# Fitting a nanobody to a site of helices and strands

How does a binder cover hydrophobic side chains while accommodating the charged and polar groups beside them? That is the problem posed by this site on a bacterial NIF system FeS cluster assembly NifU N-terminal domain-containing protein. Our binder is a nanobody. Every structure and outcome here is computed, with no binding measured in the lab.

The target sequence: MNLEKSKKRIAKRVKMSRQGYPEITIEYFGKAAGCADGVSVKFCLEEGAEIQEQRFSSVIDAREDEAIQSAMVKIIERSEAMSVVQIEGVTAVG

The starting nanobody: QVQLQESGGGSVQPGGSLTLSCAASGYIFSVLHMGWFRQAPGKENEGVAAISDDGDTTTYADSVKGRFTISRDNAKDTVYLRMNSLKPEDTAIYYCASLRNTGLTARNVWYWGQGTQVTVSS

A model of the two together, with the target as the first chain:
């Protein structure tokens, strides 16, 4: 799936998200707000369940990384997530 | 974090066969392109085989084409490398890896397994 189609599909799922489980949480992180070094994708199957986390690193901005964006679309679709939450912006790390 | 655990390594005579397995922990195995890399003593890390997340695309190093087969079972969160017609030159530590795409370069690796030893000798 190309980058722009993937980004639009994720944005739609975040916008149309309902509360409930399974829940996916997307958080971009990096040294600066202008460039995400990676993304954390957390999955929680049901209330109280252990959170499973997958991180994807990027040598470019993760928000513009086609491999990462395509993987996230697939995670959202194949998990049958009820809710998709995206943490705003790029969380500063280290 | 997803963890990759290889198994099935061991010693075998030239001409023999061996199948490696790599079990992934976590929910997202079916979105990962997967591959096998190997490193022999004193040699560079070498991509061996890769398979797309849905299994539709496979890539092989020229040195193993026709002898090795990569496959996956997404219901068991497992990727396999069936190695036939083994040669002493195949002796190496074999690593399972999750990949950005099916290219056989180490720069495509997001996460490495721990490795399993394969020894082919008389």
């Amino acid at each position: 799936m190309n980058l722009e189609k993937s980004k639009k599909r994720i944005a739609k799922r975040v916008k149309m998200s309902r509360q409930g489980y399974p829940e996916i949480t997307i958080e971009y992180f990096g040294k600066a707000a202008g460039c995400a070094d990676g993304v954390s994708v957390k999955f929680c199957l049901e209330e109280g369940a252990e959170i499973q986390e997958q991180r994807f690193s990027s040598v470019i901005d993760a928000r513009e990384d086609e491999a990462i964006q395509s993987a996230m679309v697939k995670i959202i679709e194949r998990s049958e997530a009820m809710s998709v939450v995206q943490i705003e912006g790029v969380t500063a790390v280290g | 974090q997803v963890q990759l655990q290889e198994s099935g390594g061991g010693s075998v005579q030239p001409g023999g066969s061996l199948t490696l397995s790599c079990a992934a922990s976590g929910y997202i195995f079916s979105v990962l392109h997967m591959g096998w890399f190997r490193q022999a003593p004193g040699k560079e890390n070498e991509g061996v085989a890769a398979i797309s997340d849905d299994g539709d695309t496979t890539t092989y190093a020229d040195s193993v084409k026709g002898r090795f087969t990569i496959s996956r079972d997404n219901a068991k969160d497992t990727v396999y490398l069936r190695m036939n017609s083994l040669k002493p030159e195949d002796t190496a530590i074999y690593y399972c890896a999750s990949l950005r795409n099916t290219g056989l370069t180490a720069r495509n690796v997001w996460y490495w397994g721990q490795g399993t030893q394969v020894t082919v000798s008389s």

Numbering runs sequentially along each chain, without an antibody scheme. Each round makes substitutions in the nanobody and compares the result with the reference, the best design so far.

## 1. What does G26R/D53S do?

The pair is disfavored by the calculation. In CDR1, Arg26 adds a salt bridge to target Glu50 and packs against Gln52, which glycine only grazed. In CDR2, Ser53 gives up aspartate's salt bridges to target Lys74 and Arg78. Binder Ser30 also loses its backbone hydrogen bond to Arg78. These losses may outweigh the gain, though neither substitution is tested alone.

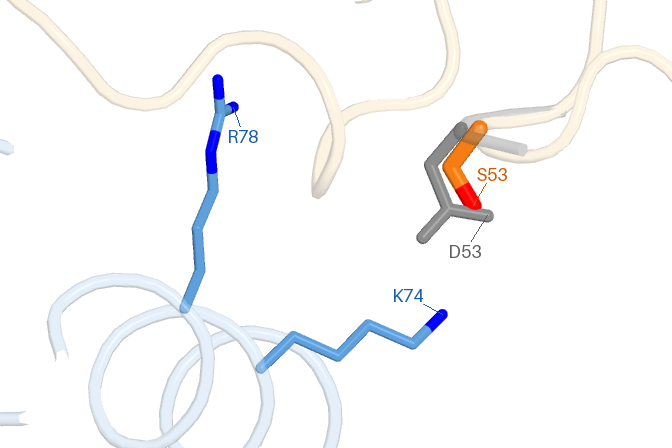
D53S beside Lys74 and Arg78, with the old side chain gray, the new one orange and target residues blue. Dashes in these pictures mark polar contacts in a single prediction; the description keeps to bonds found in a majority of the models.

## 2. How does I28V fare in CDR1?

The calculation favors it, and it becomes the reference. Valine keeps isoleucine's contacts with target Gln54 and Ile75 and adds Phe43. Being one carbon smaller may let it settle more comfortably between strand and helix.

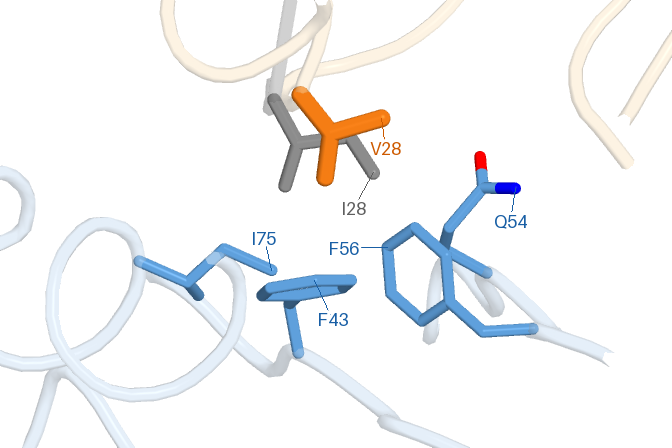
I28V with target Phe43, Gln54, Phe56 and Ile75.

## 3. What happens with S30N/R100Y?

This combination is strongly disfavored, and no reliable binding pose emerges. In the reference, Ser30 makes its backbone hydrogen bond to target Arg78, while Arg100 in CDR3 pairs with Asp65 and rests on Ala67. Tyrosine cannot supply that positive charge, but either substitution could be responsible.

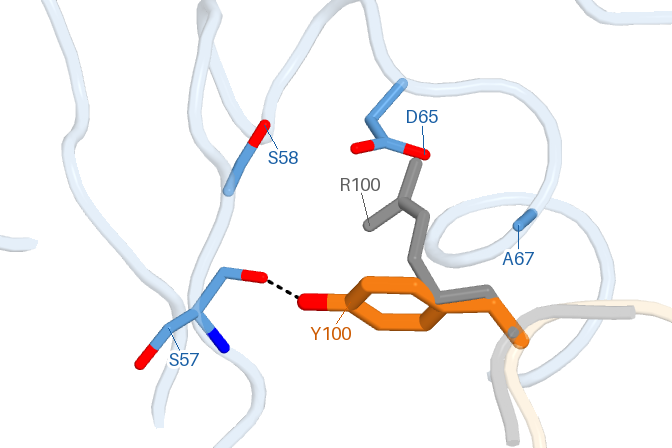
R100Y with target Ser57, Ser58, Asp65 and Ala67.

## 4. What comes of Y27L/Y111I?

The calculation disfavors the pair. In CDR1, Leu27 keeps tyrosine's contacts with target Phe43 and Leu45 but trades Ser79 for Gln52. In CDR3, Ile111 only brushes Gln54, where tyrosine hydrogen-bonded to the Arg55 backbone. Removing a polar group there plausibly contributes, although the effects cannot be separated.

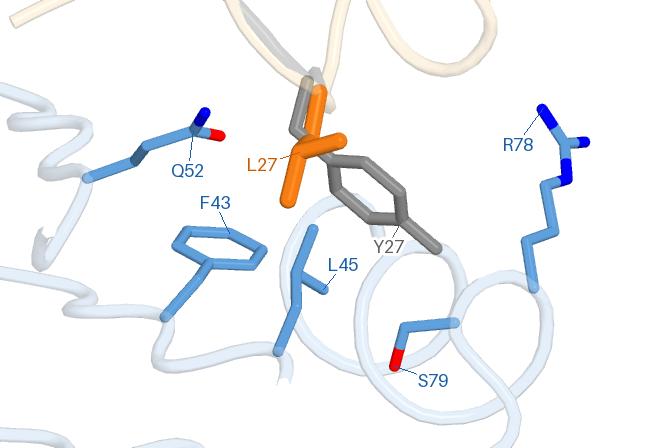
Y27L with target Phe43, Leu45, Gln52, Arg78 and Ser79.

## 5. What about V28T/D53Q?

These substitutions are heavily disfavored, leaving the pose uncertain. Threonine puts a hydroxyl where Val28 met target Phe43, Gln54 and Ile75, and glutamine removes the charge that paired Asp53 with Lys74 and Arg78. Either could be costly.

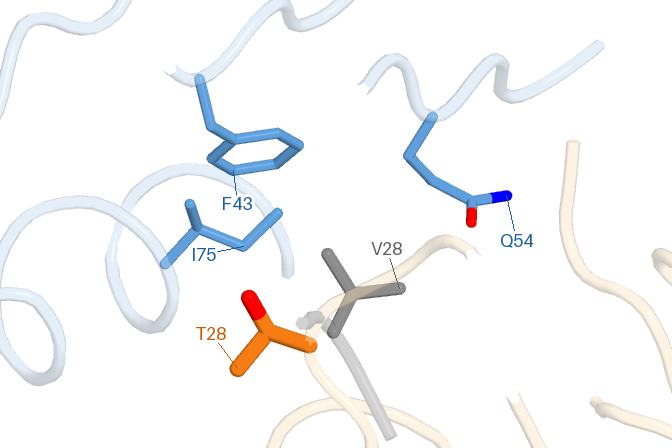
V28T laid onto the earlier design's pose, with target Phe43, Gln54 and Ile75.

## 6. How does D53T perform?

It is strongly disfavored by the calculation. Threonine hydrogen-bonds to target Lys74, and binder Ser30 gains a hydrogen bond to Arg78, but aspartate's salt bridges are gone. In CDR1, Tyr27 also leaves target Leu45 and Val28 leaves Phe43. Neutral hydrogen bonds seem a poor substitute for negative charge here.

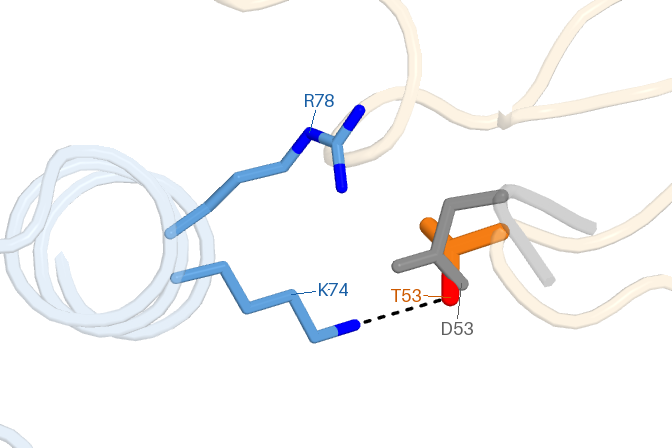
D53T with target Lys74 and Arg78.

## 7. And D53W?

Tryptophan is disfavored, though less severely than threonine. Its ring lies against target Lys74 and Arg78, and the same CDR1 contacts disappear. Aromatic packing on these long, positive side chains may partly compensate for the missing salt bridges.

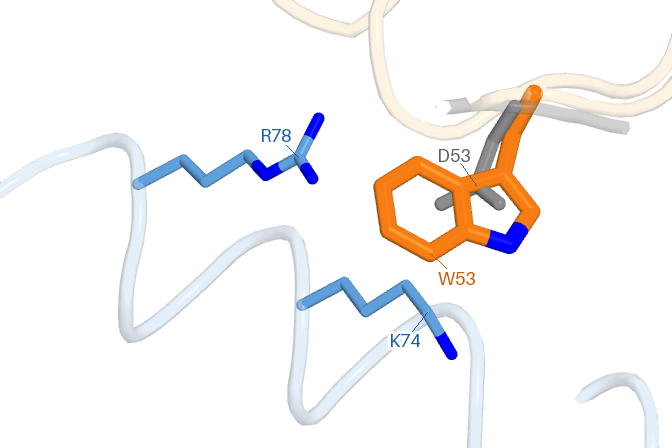
D53W with target Lys74 and Arg78.

## 8. What does L32I change in CDR1?

The calculation disfavors this isomer swap. Leu32 grazes target Phe56, whereas Ile32 grazes Gln54. Nearby, binder Tyr27 trades Leu45 and Ser79 for Gln52 and Ile75, Val31 gains Arg78, and Val28 loses Phe43. Branching closer to the backbone may disturb how the loop sits.

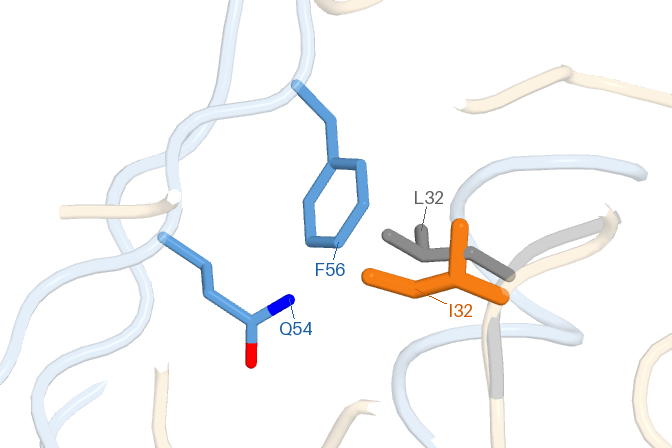
L32I with target Gln54 and Phe56.

## 9. How does W110D fare in CDR3?

It is sharply disfavored, with no dependable pose. Trp110 covers target Phe56, Ala67 and Ile68 and hydrogen-bonds to the Ser57 backbone. A small, charged aspartate is probably a poor match for that hydrophobic patch.

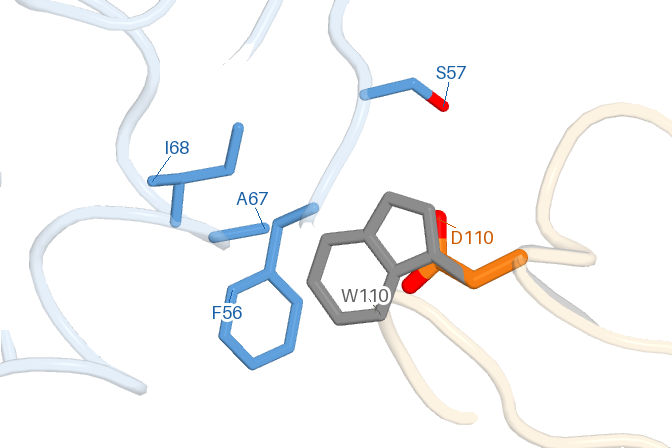
W110D laid onto the earlier design's pose, with target Phe56, Ser57, Ala67 and Ile68.

## 10. What follows from Y111N?

This substitution is favored by the calculation and joins I28V in the reference. Asparagine hydrogen-bonds to target Gln54, replacing tyrosine's bond to the Arg55 backbone, and binder Gln1 now packs against Arg55. A compact polar group may suit this strand. Yet binder Val2, Tyr27 and Val28 lose contact with Gln54, Leu45 and Phe43 respectively, so the contacts do not fully explain the gain.

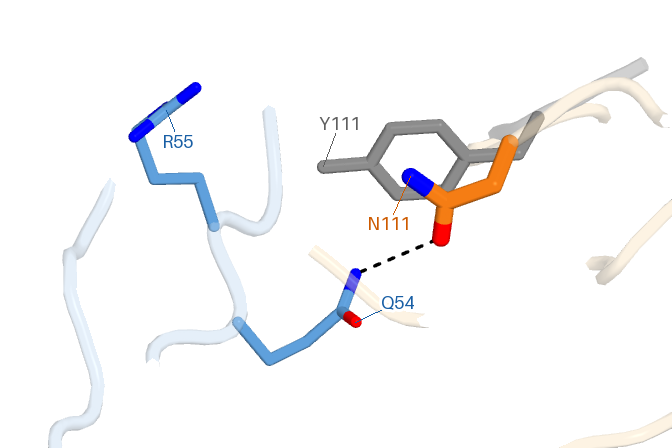
Y111N with target Gln54 and Arg55.

## 11. What does G26A/S30I do in CDR1?

The calculation favors the pair, and both are carried forward. Ala26 packs against target Phe43 and Gln52, where glycine only skimmed Gln52. Ile30 gives up serine's bond to Arg78 and finds no lasting partner. The pose shifts: in the framework, Val2 takes over Gln1's backbone hydrogen bond with target Glu53 and packs against Gln52 and Glu53, while Gln1 releases Arg55. Alanine's methyl group is a tempting explanation, but neither substitution can be credited alone.

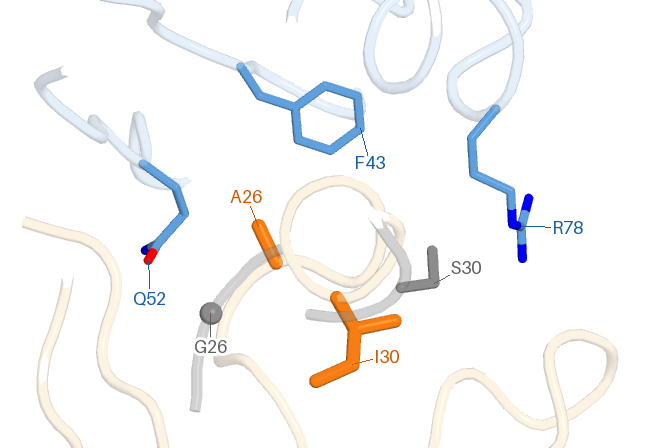
G26A/S30I with target Phe43, Gln52 and Arg78.

## 12. What happens with V28I/W110K?

Together they are strongly disfavored, and the complex cannot be placed reliably. In the current reference, Val28 touches target Phe43, Ile75, Arg78 and Ser79, and Trp110's patch includes Ala71. Isoleucine reverses an earlier gain, while lysine brings charge to a hydrophobic surface, so both are suspects.

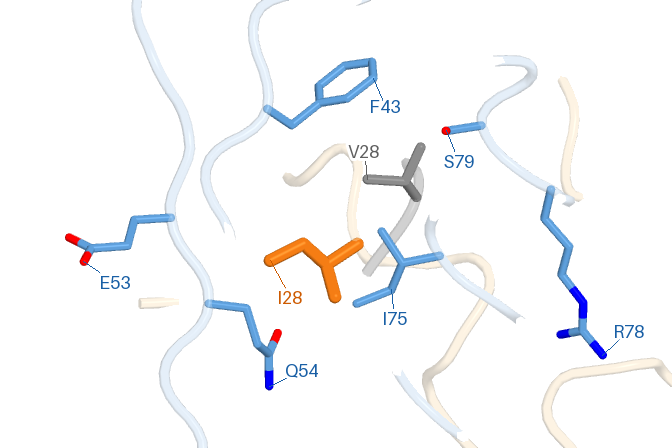
V28I with target Phe43, Glu53, Gln54, Ile75, Arg78 and Ser79.

## 13. How does Y27W perform?

The calculation disfavors it by a wide margin. Tyrosine rests on target Phe43 and Arg78; tryptophan keeps Phe43 but exchanges Arg78 for Gln52 and Ile75. The pose moves, with binder Gln1 returning to Glu53 and Arg55 as Val2 lets go of Gln52 and Glu53. The larger ring appears to undo the previous arrangement.

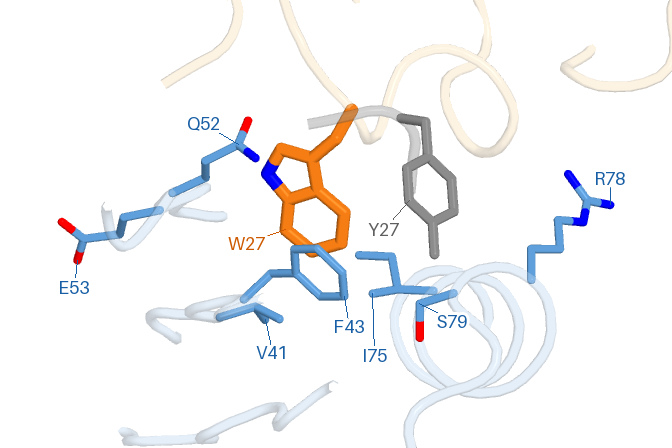
Y27W with target Val41, Phe43, Gln52, Glu53, Ile75, Arg78 and Ser79.

## 14. What about W110Q?

Glutamine is strongly disfavored and yields no convincing pose. It can donate a hydrogen bond, as tryptophan does to target Ser57, but has no ring to cover Phe56, Ala67, Ile68 and Ala71. Polarity alone is apparently insufficient.

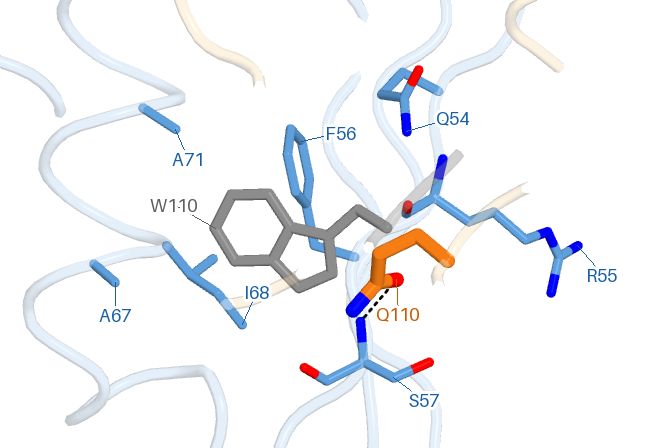
W110Q with target Gln54, Arg55, Phe56, Ser57, Ala67, Ile68 and Ala71.

## 15. What comes of W110F?

This too is heavily disfavored by the calculation. Phenylalanine still covers target Phe56, Ala67 and Ile68, but misses Ala71 and cannot hydrogen-bond to Ser57. Binder Ala26 also loses Phe43. The position seems to need tryptophan's breadth, its ring NH, or both.

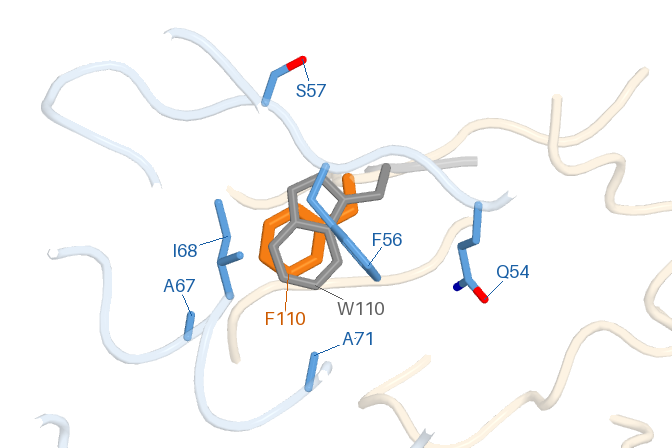
W110F with target Gln54, Phe56, Ser57, Ala67, Ile68 and Ala71.

## 16. How does V28L fare?

The calculation strongly disfavors leucine. It retains valine's contacts with target Phe43, Ile75 and Ser79 but drops Arg78. Binder Val2 and Ser25 lose Gln52, and Ala26 loses Phe43. As with isoleucine, an extra carbon may be too much for this space.

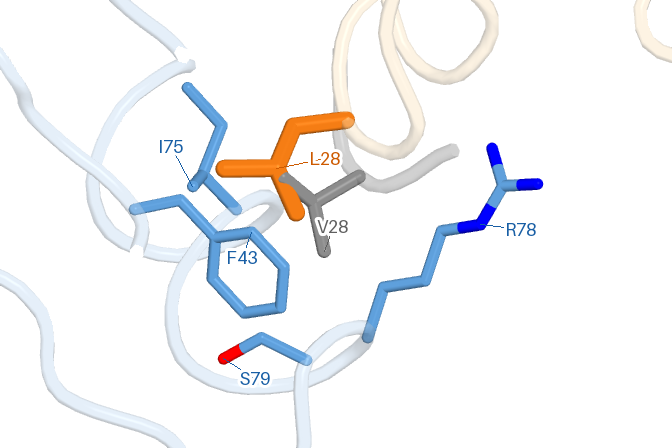
V28L with target Phe43, Ile75, Arg78 and Ser79.

## What does this target want from a binder?

The best design carries G26A/I28V/S30I/Y111N. The calculation favors it strongly over the start and models its interface with confidence.

Its sequence: QVQLQESGGGSVQPGGSLTLSCAASAYVFIVLHMGWFRQAPGKENEGVAAISDDGDTTTYADSVKGRFTISRDNAKDTVYLRMNSLKPEDTAIYYCASLRNTGLTARNVWNWGQGTQVTVSS

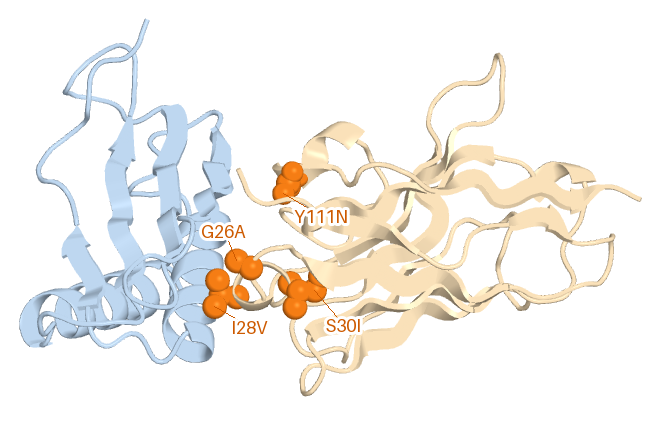
The final complex, with the target pale blue, the binder pale orange and side chains that differ from the start as orange spheres.

The predictions favor a closely fitted CDR1 around target Phe43 and Ile75: valine at binder position 28, tyrosine over tryptophan at 27, and leucine over isoleucine at 32. Ala26 and Ile30 are supported only as a pair. Phe29 and Val31 add packing but are never varied.

In CDR3, the predictions favor tryptophan at 110, covering the target's Phe56 patch while bonding to the Ser57 backbone. They prefer asparagine to tyrosine at 111, although it has no steady contact in the final model, where binder Ser98 bonds to target Gln54.

Complementary charges complete the modelled interface: binder Asp53 pairs with Lys74, framework Asp77 with Arg78, and Arg100 with Asp65. Of these, only Asp53 is tested alone. The clearest things to avoid, by these predictions, are neutralizing position 53, enlarging 27 or 28, and replacing Trp110.